Student: The target is an ATP-grasp target RiPP from Streptomyces: MAIDPKINPVVAALPGGGWRVAYEQEDGTVEISPLLAWLVLADGQMIPMDAGHDGSVNDPRTTGNFAGMSHPDEVISSSED

The starting binder is an antibody Fv: VH: QVQLQESGPGLVKPSETLSLTCTVSGFSSPYSRDHWVRQAPGKGLEWLGVIHPSGYTNYNTPFTSRLTISVDTSKNQFSLKLSSVTAADTAVYYCARLLYYPHMHWGQGTLVTVSS VL: EIVLTQSPDFQSVTPKEKVTITCRASQSVGSSLHWYQQKPDQSPKLLIKHASTLVSGIPSRFSGSGSGTDFTLTINSLEAEDAATYYCQQTKTGIRTFGQGTKLEIK

Modelled complex:
């Protein structure tokens, strides 16, 4: 359920907790940055929030160059199943 | 050498669910993202949605209530389900894997016809 | 939703002439605008990325320009093999959109 001020509002903000956000750059490199925060919704969902270069704070997953998020305790193999 | 192949029924009845699977052979990475794009006969390209390896999805706005994209990383497959189809959903459906932004590797496409 | 509007919808062109196709975005997409070529019965092919960067293997007669909301694809000295439909695509947001397409035919 999405954020809705009437039925699913934001009820808390938490630190980024060691999460990392990956962004693909125009030169082909991947920029990794620490996540700024999590918004906690009334239904228990958590929405990541990161700072943009323009100072805005938004869900990094809504940007076109978002390439993923990770935490040191989670690793995804690139070619194995 | 990444290869993508769409599979699924070529004919779907109105009001039923269109279901396709894309099987990927070759490269995968933690940054791979898998897309569905369609093209009605004689018309332009229409982006449907994307799924990330984590399961996170973005859907094009008109499809948010009818579209489900899923991934099975153990089989290197991702799937499309479009519910409540009409003749307007007749199209060639392409799967594509984003290799490195913005480069994608495309399947050959599969025609799905919605007809009684 | 970001809407991309291409112009013209269709153009019949003499070989060796210069062709200009435009794409206008309903809101700024920065440089996150890409150009595709699609020939009949084929998957789309990326020509220009990030508004102006020529993709490796694409002939240098293709070039792109623009930023923000107004973008142009230029084909200098058109060749017969360039007959195709051309699409702009934005990737500024996680929801991609395509322009409606421009069909080029050779006279």
């Amino acid at each position: 359920m999405a954020i809705d001020p009437k039925i699913n509002p934001v009820v808390a903000a938490l630190p980024g907790g060691g999460w990392r956000v990956a962004y693909e750059q125009e030169d082909g490199t991947v920029e990794i940055s620490p996540l700024l925060a999590w918004l906690v919704l009334a239904d228990g969902q958590m929405i990541p929030m990161d700072a943009g270069h323009d100072g805005s704070v938004n869900d990094p997953r809504t940007t076109g160059n978002f390439a993923g998020m990770s935490h040191p305790d989670e690793v995804i193999s690139s070619s194995e199943d | 050498q990444v290869q993508l192949q769409e599979s699924g029924p070529g004919l779907v009845k109105p009001s039923e669910t269109l279901s396709l699977t894309c099987t990927v052979s070759g490269f995968s990475s933690p940054y791979s993202r898998d897309h569905w794009v369609r093209q009605a006969p004689g018309k332009g390209l229409e982006w449907l949605g994307v799924i990330h390896p984590s399961g996170y999805t973005n859907y094009n706005t008109p499809f948010t209530s009818r579209l489900t994209i899923s991934v099975d990383t153990s089989k290197n497959q991702f799937s499309l389900k479009l519910s409540s189809v009409t003749a307007a959903d007749t199209a060639v459906y392409y799967c594509a894997r984003l290799l490195y932004y913005p480069h994608m590797h495309w399947g050959q496409g599969t025609l799905v016809t919605v007809s009684s | 939703e970001i809407v991309l509007t291409q112009s013209p919808d269709f153009q019949s062109v003499t070989p060796k002439e210069k062709v200009t196709i435009t794409c206008r975005a309903s809101q700024s997409v920065g440089s996150s605008l890409h150009w595709y070529q699609q020939k009949p019965d084929q998957s789309p092919k990326l020509l220009i990325k990030h508004a102006s960067t020529l993709v490796s293997g694409i002939p240098s007669r293709f070039s792109g320009s623009g930023s923000g909301t107004d973008f142009t694809l230029t084909i200098n000295s058109l060749e017969a093999e360039d007959a195709a439909t051309y699409y702009c695509q934005q990737t500024k947001t996680g929801i991609r959109t395509f322009g409606q397409g421009t069909k080029l035919e050779i006279k």

Where do they meet?

Tutor: On the target's strand residues A22, E24, V30 and A67, helical R61 and T62, and loop residues E26 and G64 to F66. Binder residues carry VH or VL, target residues have no prefix, and numbering is sequential along each chain. Every structure and binding outcome here comes from computation rather than measurement.

Student: Is the VH Y56E mutant a stronger binder?

Tutor: No, it is predicted to be weaker. In CDR-H2, VH Y56 rests against the target's R61. Glutamate could in principle pair with that arginine, but the mutant has no reliable pose, suggesting that the ring's broad surface matters more than an opposite charge.

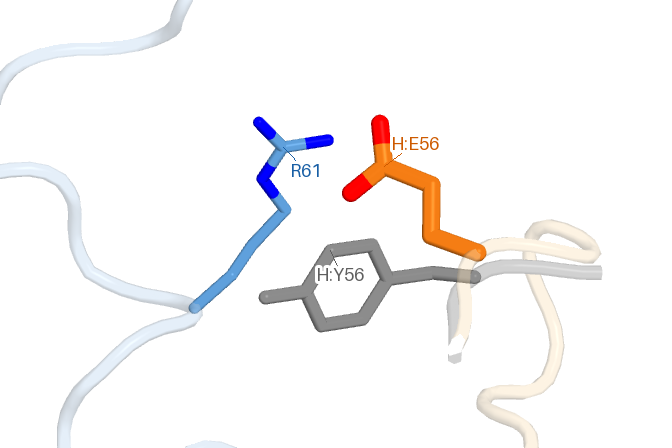
VH Y56E laid onto the earlier pose near R61, with the old side chain gray, the new orange and target residues blue. The close-ups each come from a single predicted structure, whose polar contacts are dashed; a bond that most other predictions lack is treated as absent in the text.

Student: In which direction does VH Y31W + VL H50R push binding?

Tutor: Downward, in the prediction. VH Y31 in CDR-H1 covers a hydrophobic patch of A22, V30 and A67, while VL H50 in CDR-L2 lies against E26. The mutant cannot be placed confidently, and this pair alone cannot show which change is responsible.

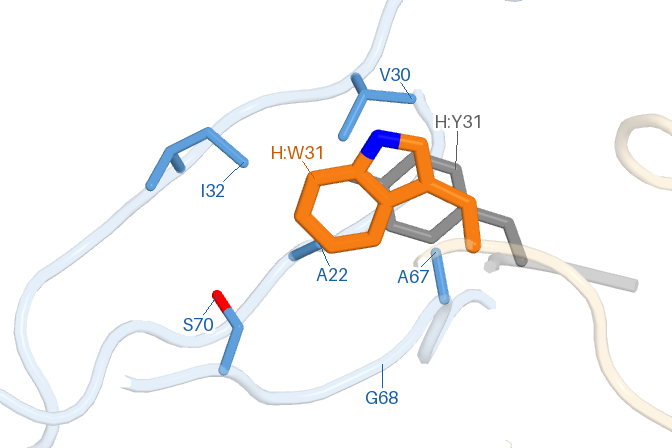
VH Y31W with target residues including A22, V30, I32 and A67.

Student: Can you tell me whether VH Y31F improves affinity?

Tutor: No, predicted affinity drops. Phenylalanine keeps the ring that meets A22, V30 and A67, yet the pose becomes uncertain. The hydroxyl seems to matter, although the contacts don't reveal why.

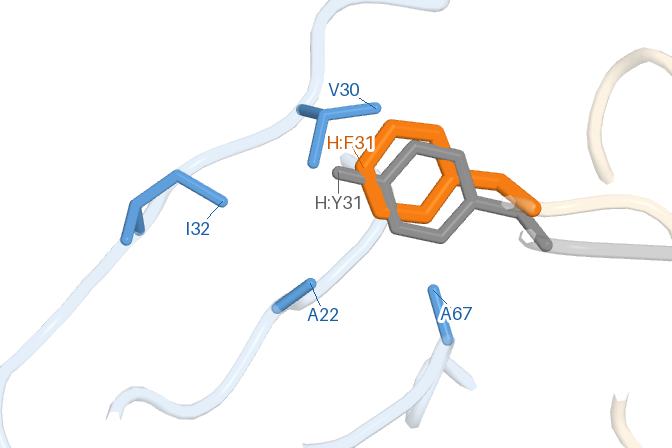
VH Y31F beside target A22, V30, I32 and A67.

Student: If we introduce VL G94A, should we expect improvement?

Tutor: Yes, improvement is expected, and this becomes the working design. This CDR-L3 position keeps its backbone hydrogen bond with T62, and the added methyl group now nestles against that residue. It probably fills a little space that glycine leaves empty.

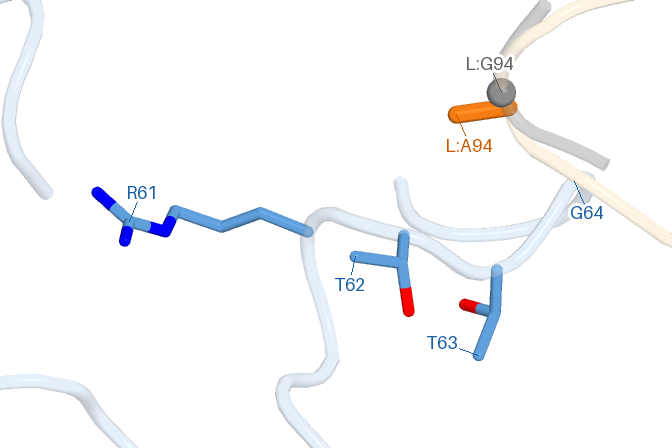
VL G94A beside target R61 to G64.

Student: Explain what VL T93G does to binding.

Tutor: It impairs modelled binding. Either residue only grazes T62, T63 and G64, but VH N58 loses its hydrogen bond to the R61 backbone. Glycine may loosen CDR-L3 and unsettle nearby contacts.

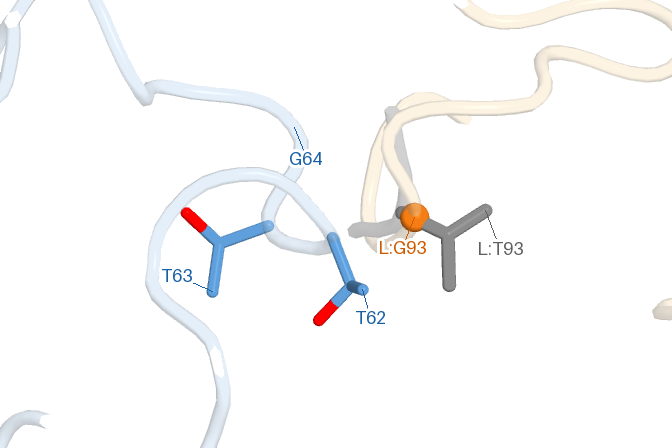
VL T93G near target T62, T63 and G64.

Student: Does VL K92L + VL A94Y retain, exceed or fall short of the working design's binding?

Tutor: It is predicted to fall far short. VL K92 and VL A94 bond backbone to backbone with G64 and T62, respectively, and the mutant has no dependable pose. Tyrosine may be too bulky here, but the two effects cannot be separated.

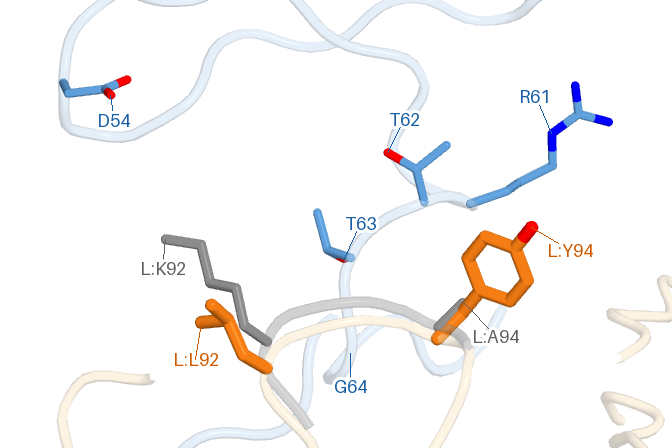
VL K92L + VL A94Y with target D54 and R61 to G64.

Student: Is VH F27N + VH Y100R a stronger binder?

Tutor: Yes, stronger by prediction, and both changes are carried forward. VH position 27 in CDR-H1 has no stable target contact before or after, and VH position 100 in CDR-H3 only brushes E24 either way. Arginine may suit this acidic region, but direct contacts don't explain the gain.

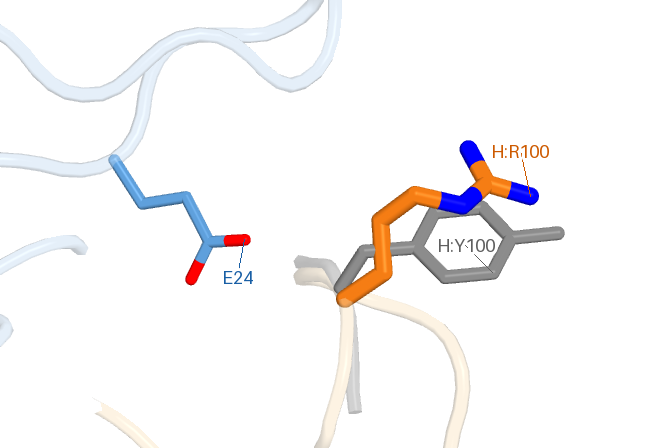
VH Y100R near target E24.

Student: In which direction does VL H50R alone push binding?

Tutor: Downward, as modelled. Arginine stays against E26 and adds a salt bridge to it, while VH R100 gains contact with G28. However, VL S31 loses its hydrogen bond to E26. The new charge pair may not repay the rearrangement around it.

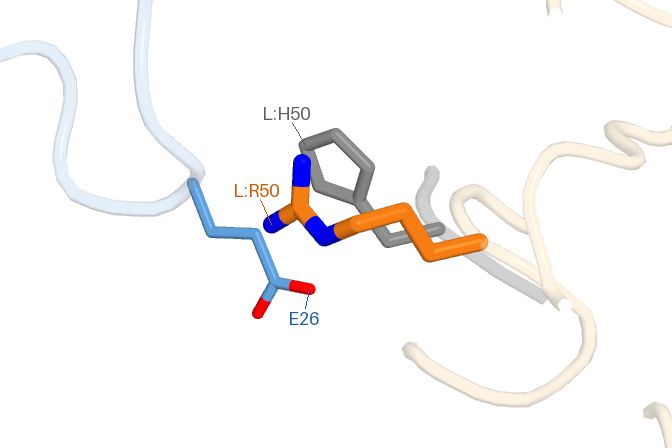
VL H50R beside target E26.

Student: Does VH Y101L improve affinity for the target?

Tutor: Yes, computed affinity improves, and the change joins the working design. This CDR-H3 position keeps its backbone hydrogen bond to E24 and its contact with N65, but stops pressing on E24. VH R100 now meets G28, while VH R33 loses its bond to the F66 backbone. A smaller side chain may let the loop settle better.

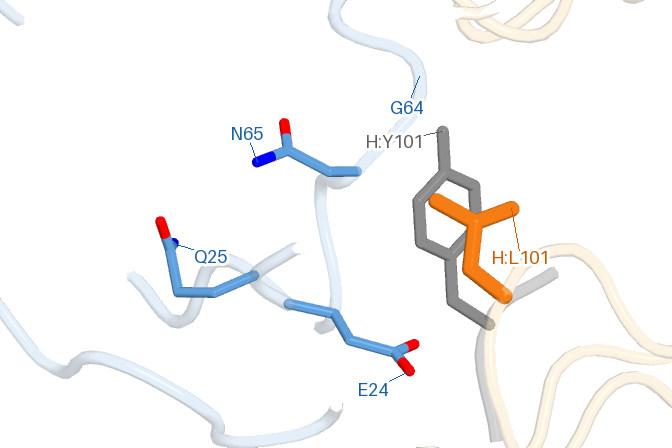
VH Y101L among target E24, Q25, G64 and N65.

Student: Should we expect improvement from VL A94N?

Tutor: No, expect a decline. Asparagine preserves both interactions with T62, touches R61 and hydrogen bonds to its backbone. But VH N58 loses its own bond to that backbone, so the larger polar residue seems to displace an existing partner.

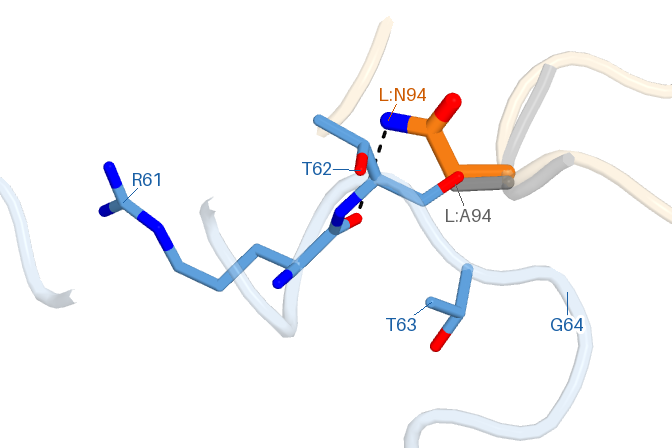
VL A94N beside target R61 to G64.

Student: What does VH L101I do to binding?

Tutor: It leaves predicted binding essentially unchanged, so leucine stays. Isoleucine holds the E24 hydrogen bond and N65 contact, and also leans on E24. VH R100 gains a bond to the E26 backbone while VH Y31 loses touch with A22, shifts that may cancel out.

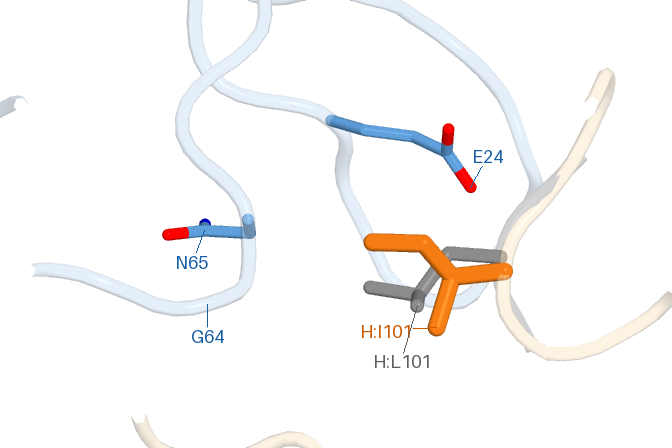
VH L101I among target E24, G64 and N65.

Student: Determine whether VH H52M + VH N58D retains, exceeds or falls short of the working design's binding.

Tutor: It roughly retains it in the prediction, and neither CDR-H2 change is kept. Methionine extends histidine's F66 contact to A67, whereas aspartate merely skims R61, without asparagine's hydrogen bond. Elsewhere, VH R100 bonds to the E26 backbone and VL H50 parts from E26. Gains and losses appear to balance.

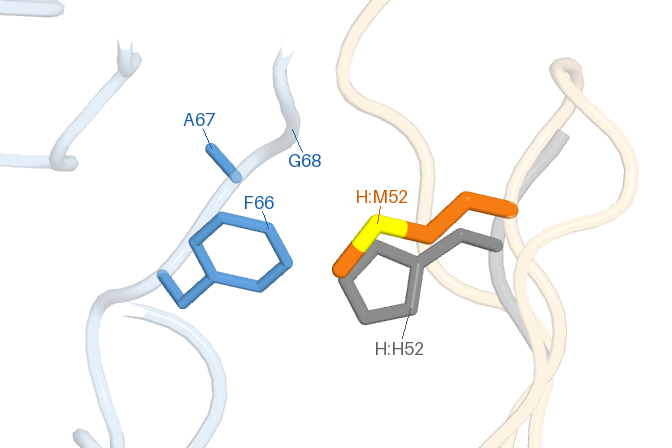
VH H52M beside target F66, A67 and G68.

Student: Is VH R33Y + VL A94G a stronger binder?

Tutor: No, it is predicted to be far weaker, with no trustworthy pose. VH R33 in CDR-H1 forms a salt bridge with E24 and touches A67, and tyrosine cannot supply that charge. Glycine also removes the helpful methyl against T62, so both changes may contribute.

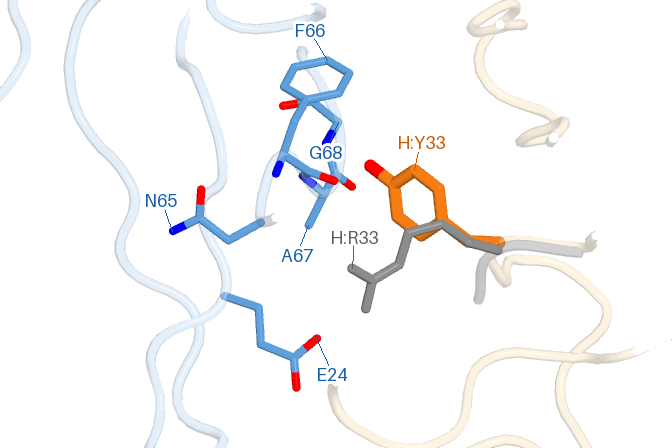
VH R33Y laid onto the earlier pose near target E24 and N65 to G68.

Student: Which way does VH R100Y push binding?

Tutor: Downward, by computation. In the working design, VH R100 hydrogen bonds to the D27 backbone and lies against G28. Tyrosine only grazes E24, although VH R33 regains its bond to F66. This single reversal supports a role for the arginine itself, perhaps through its reach and charge.

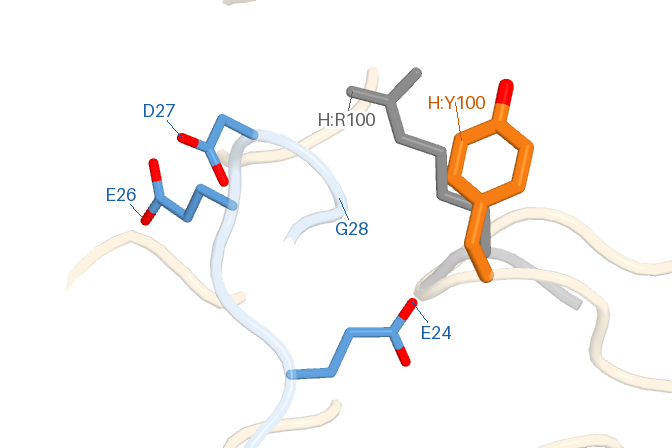
VH R100Y with target E24, E26, D27 and G28.

Student: Can you tell me whether VH H52L improves affinity?

Tutor: No, predicted affinity is about steady, and histidine remains. Both side chains sit against F66, suggesting that covering this aromatic residue matters more than histidine's polar atoms.

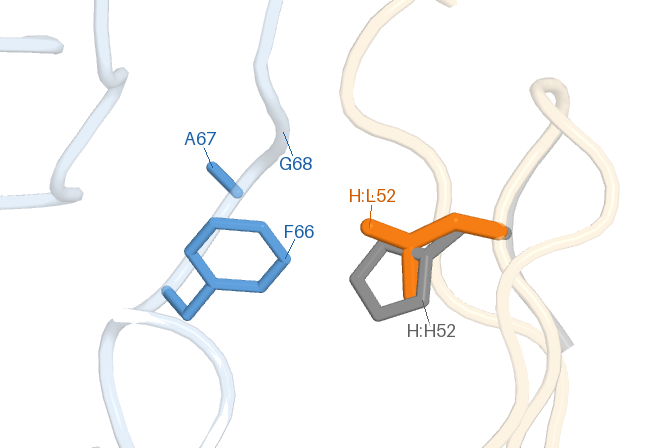
VH H52L beside target F66, A67 and G68.

Student: If we introduce VH L101R, should the binder improve?

Tutor: No, expect a large decline. Arginine keeps the backbone bond to E24 and the N65 contact, and adds packing against E24, so the contacts don't explain the loss. It forms no salt bridge, and an unpaired charge next to VH R100 may be costly.

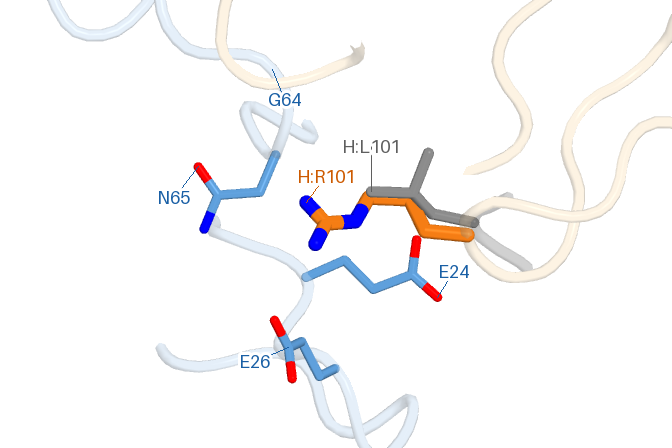
VH L101R among target E24, E26, G64 and N65.

Student: Which design comes out best overall?

Tutor: The one with VH F27N + VH Y100R + VH Y101L + VL G94A. It is predicted to bind far better than the start, with moderate confidence in its modelled interface.

Its sequence is: VH: QVQLQESGPGLVKPSETLSLTCTVSGNSSPYSRDHWVRQAPGKGLEWLGVIHPSGYTNYNTPFTSRLTISVDTSKNQFSLKLSSVTAADTAVYYCARLLRLPHMHWGQGTLVTVSS VL: EIVLTQSPDFQSVTPKEKVTITCRASQSVGSSLHWYQQKPDQSPKLLIKHASTLVSGIPSRFSGSGSGTDFTLTINSLEAEDAATYYCQQTKTAIRTFGQGTKLEIK

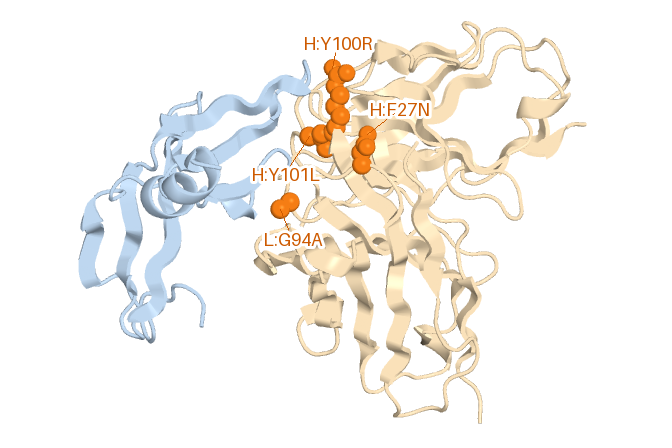
The whole final complex, with the target pale blue, the binder pale orange and side chains that differ from the start as orange spheres.

Student: What does this target want from a binder?

Tutor: Along the acidic stretch from E24 to D27, the predictions favor positive charge in particular places: VH R33 pairing with E24, and VH R100 reaching the D27 backbone. VH position 101 does best with an aliphatic side chain, leucine or isoleucine.

They also favor tyrosine at VH 31 over the hydrophobic patch, and at VH 56 against R61. VH 52 can cover F66 with histidine or leucine. CDR-L3 grips the target's backbone, with VL K92 and VL R96 bonding to G64 and a small alanine at VL 94 fitting against T62. The contribution of VH F27N remains unresolved.

The predictions argue against arginine at VH 101 or VL 50, despite the nearby acids, and against glycine at VL 93 or VL 94. Asparagine at VL 94 is also best avoided, since its new hydrogen bond appears to come at the expense of an existing one.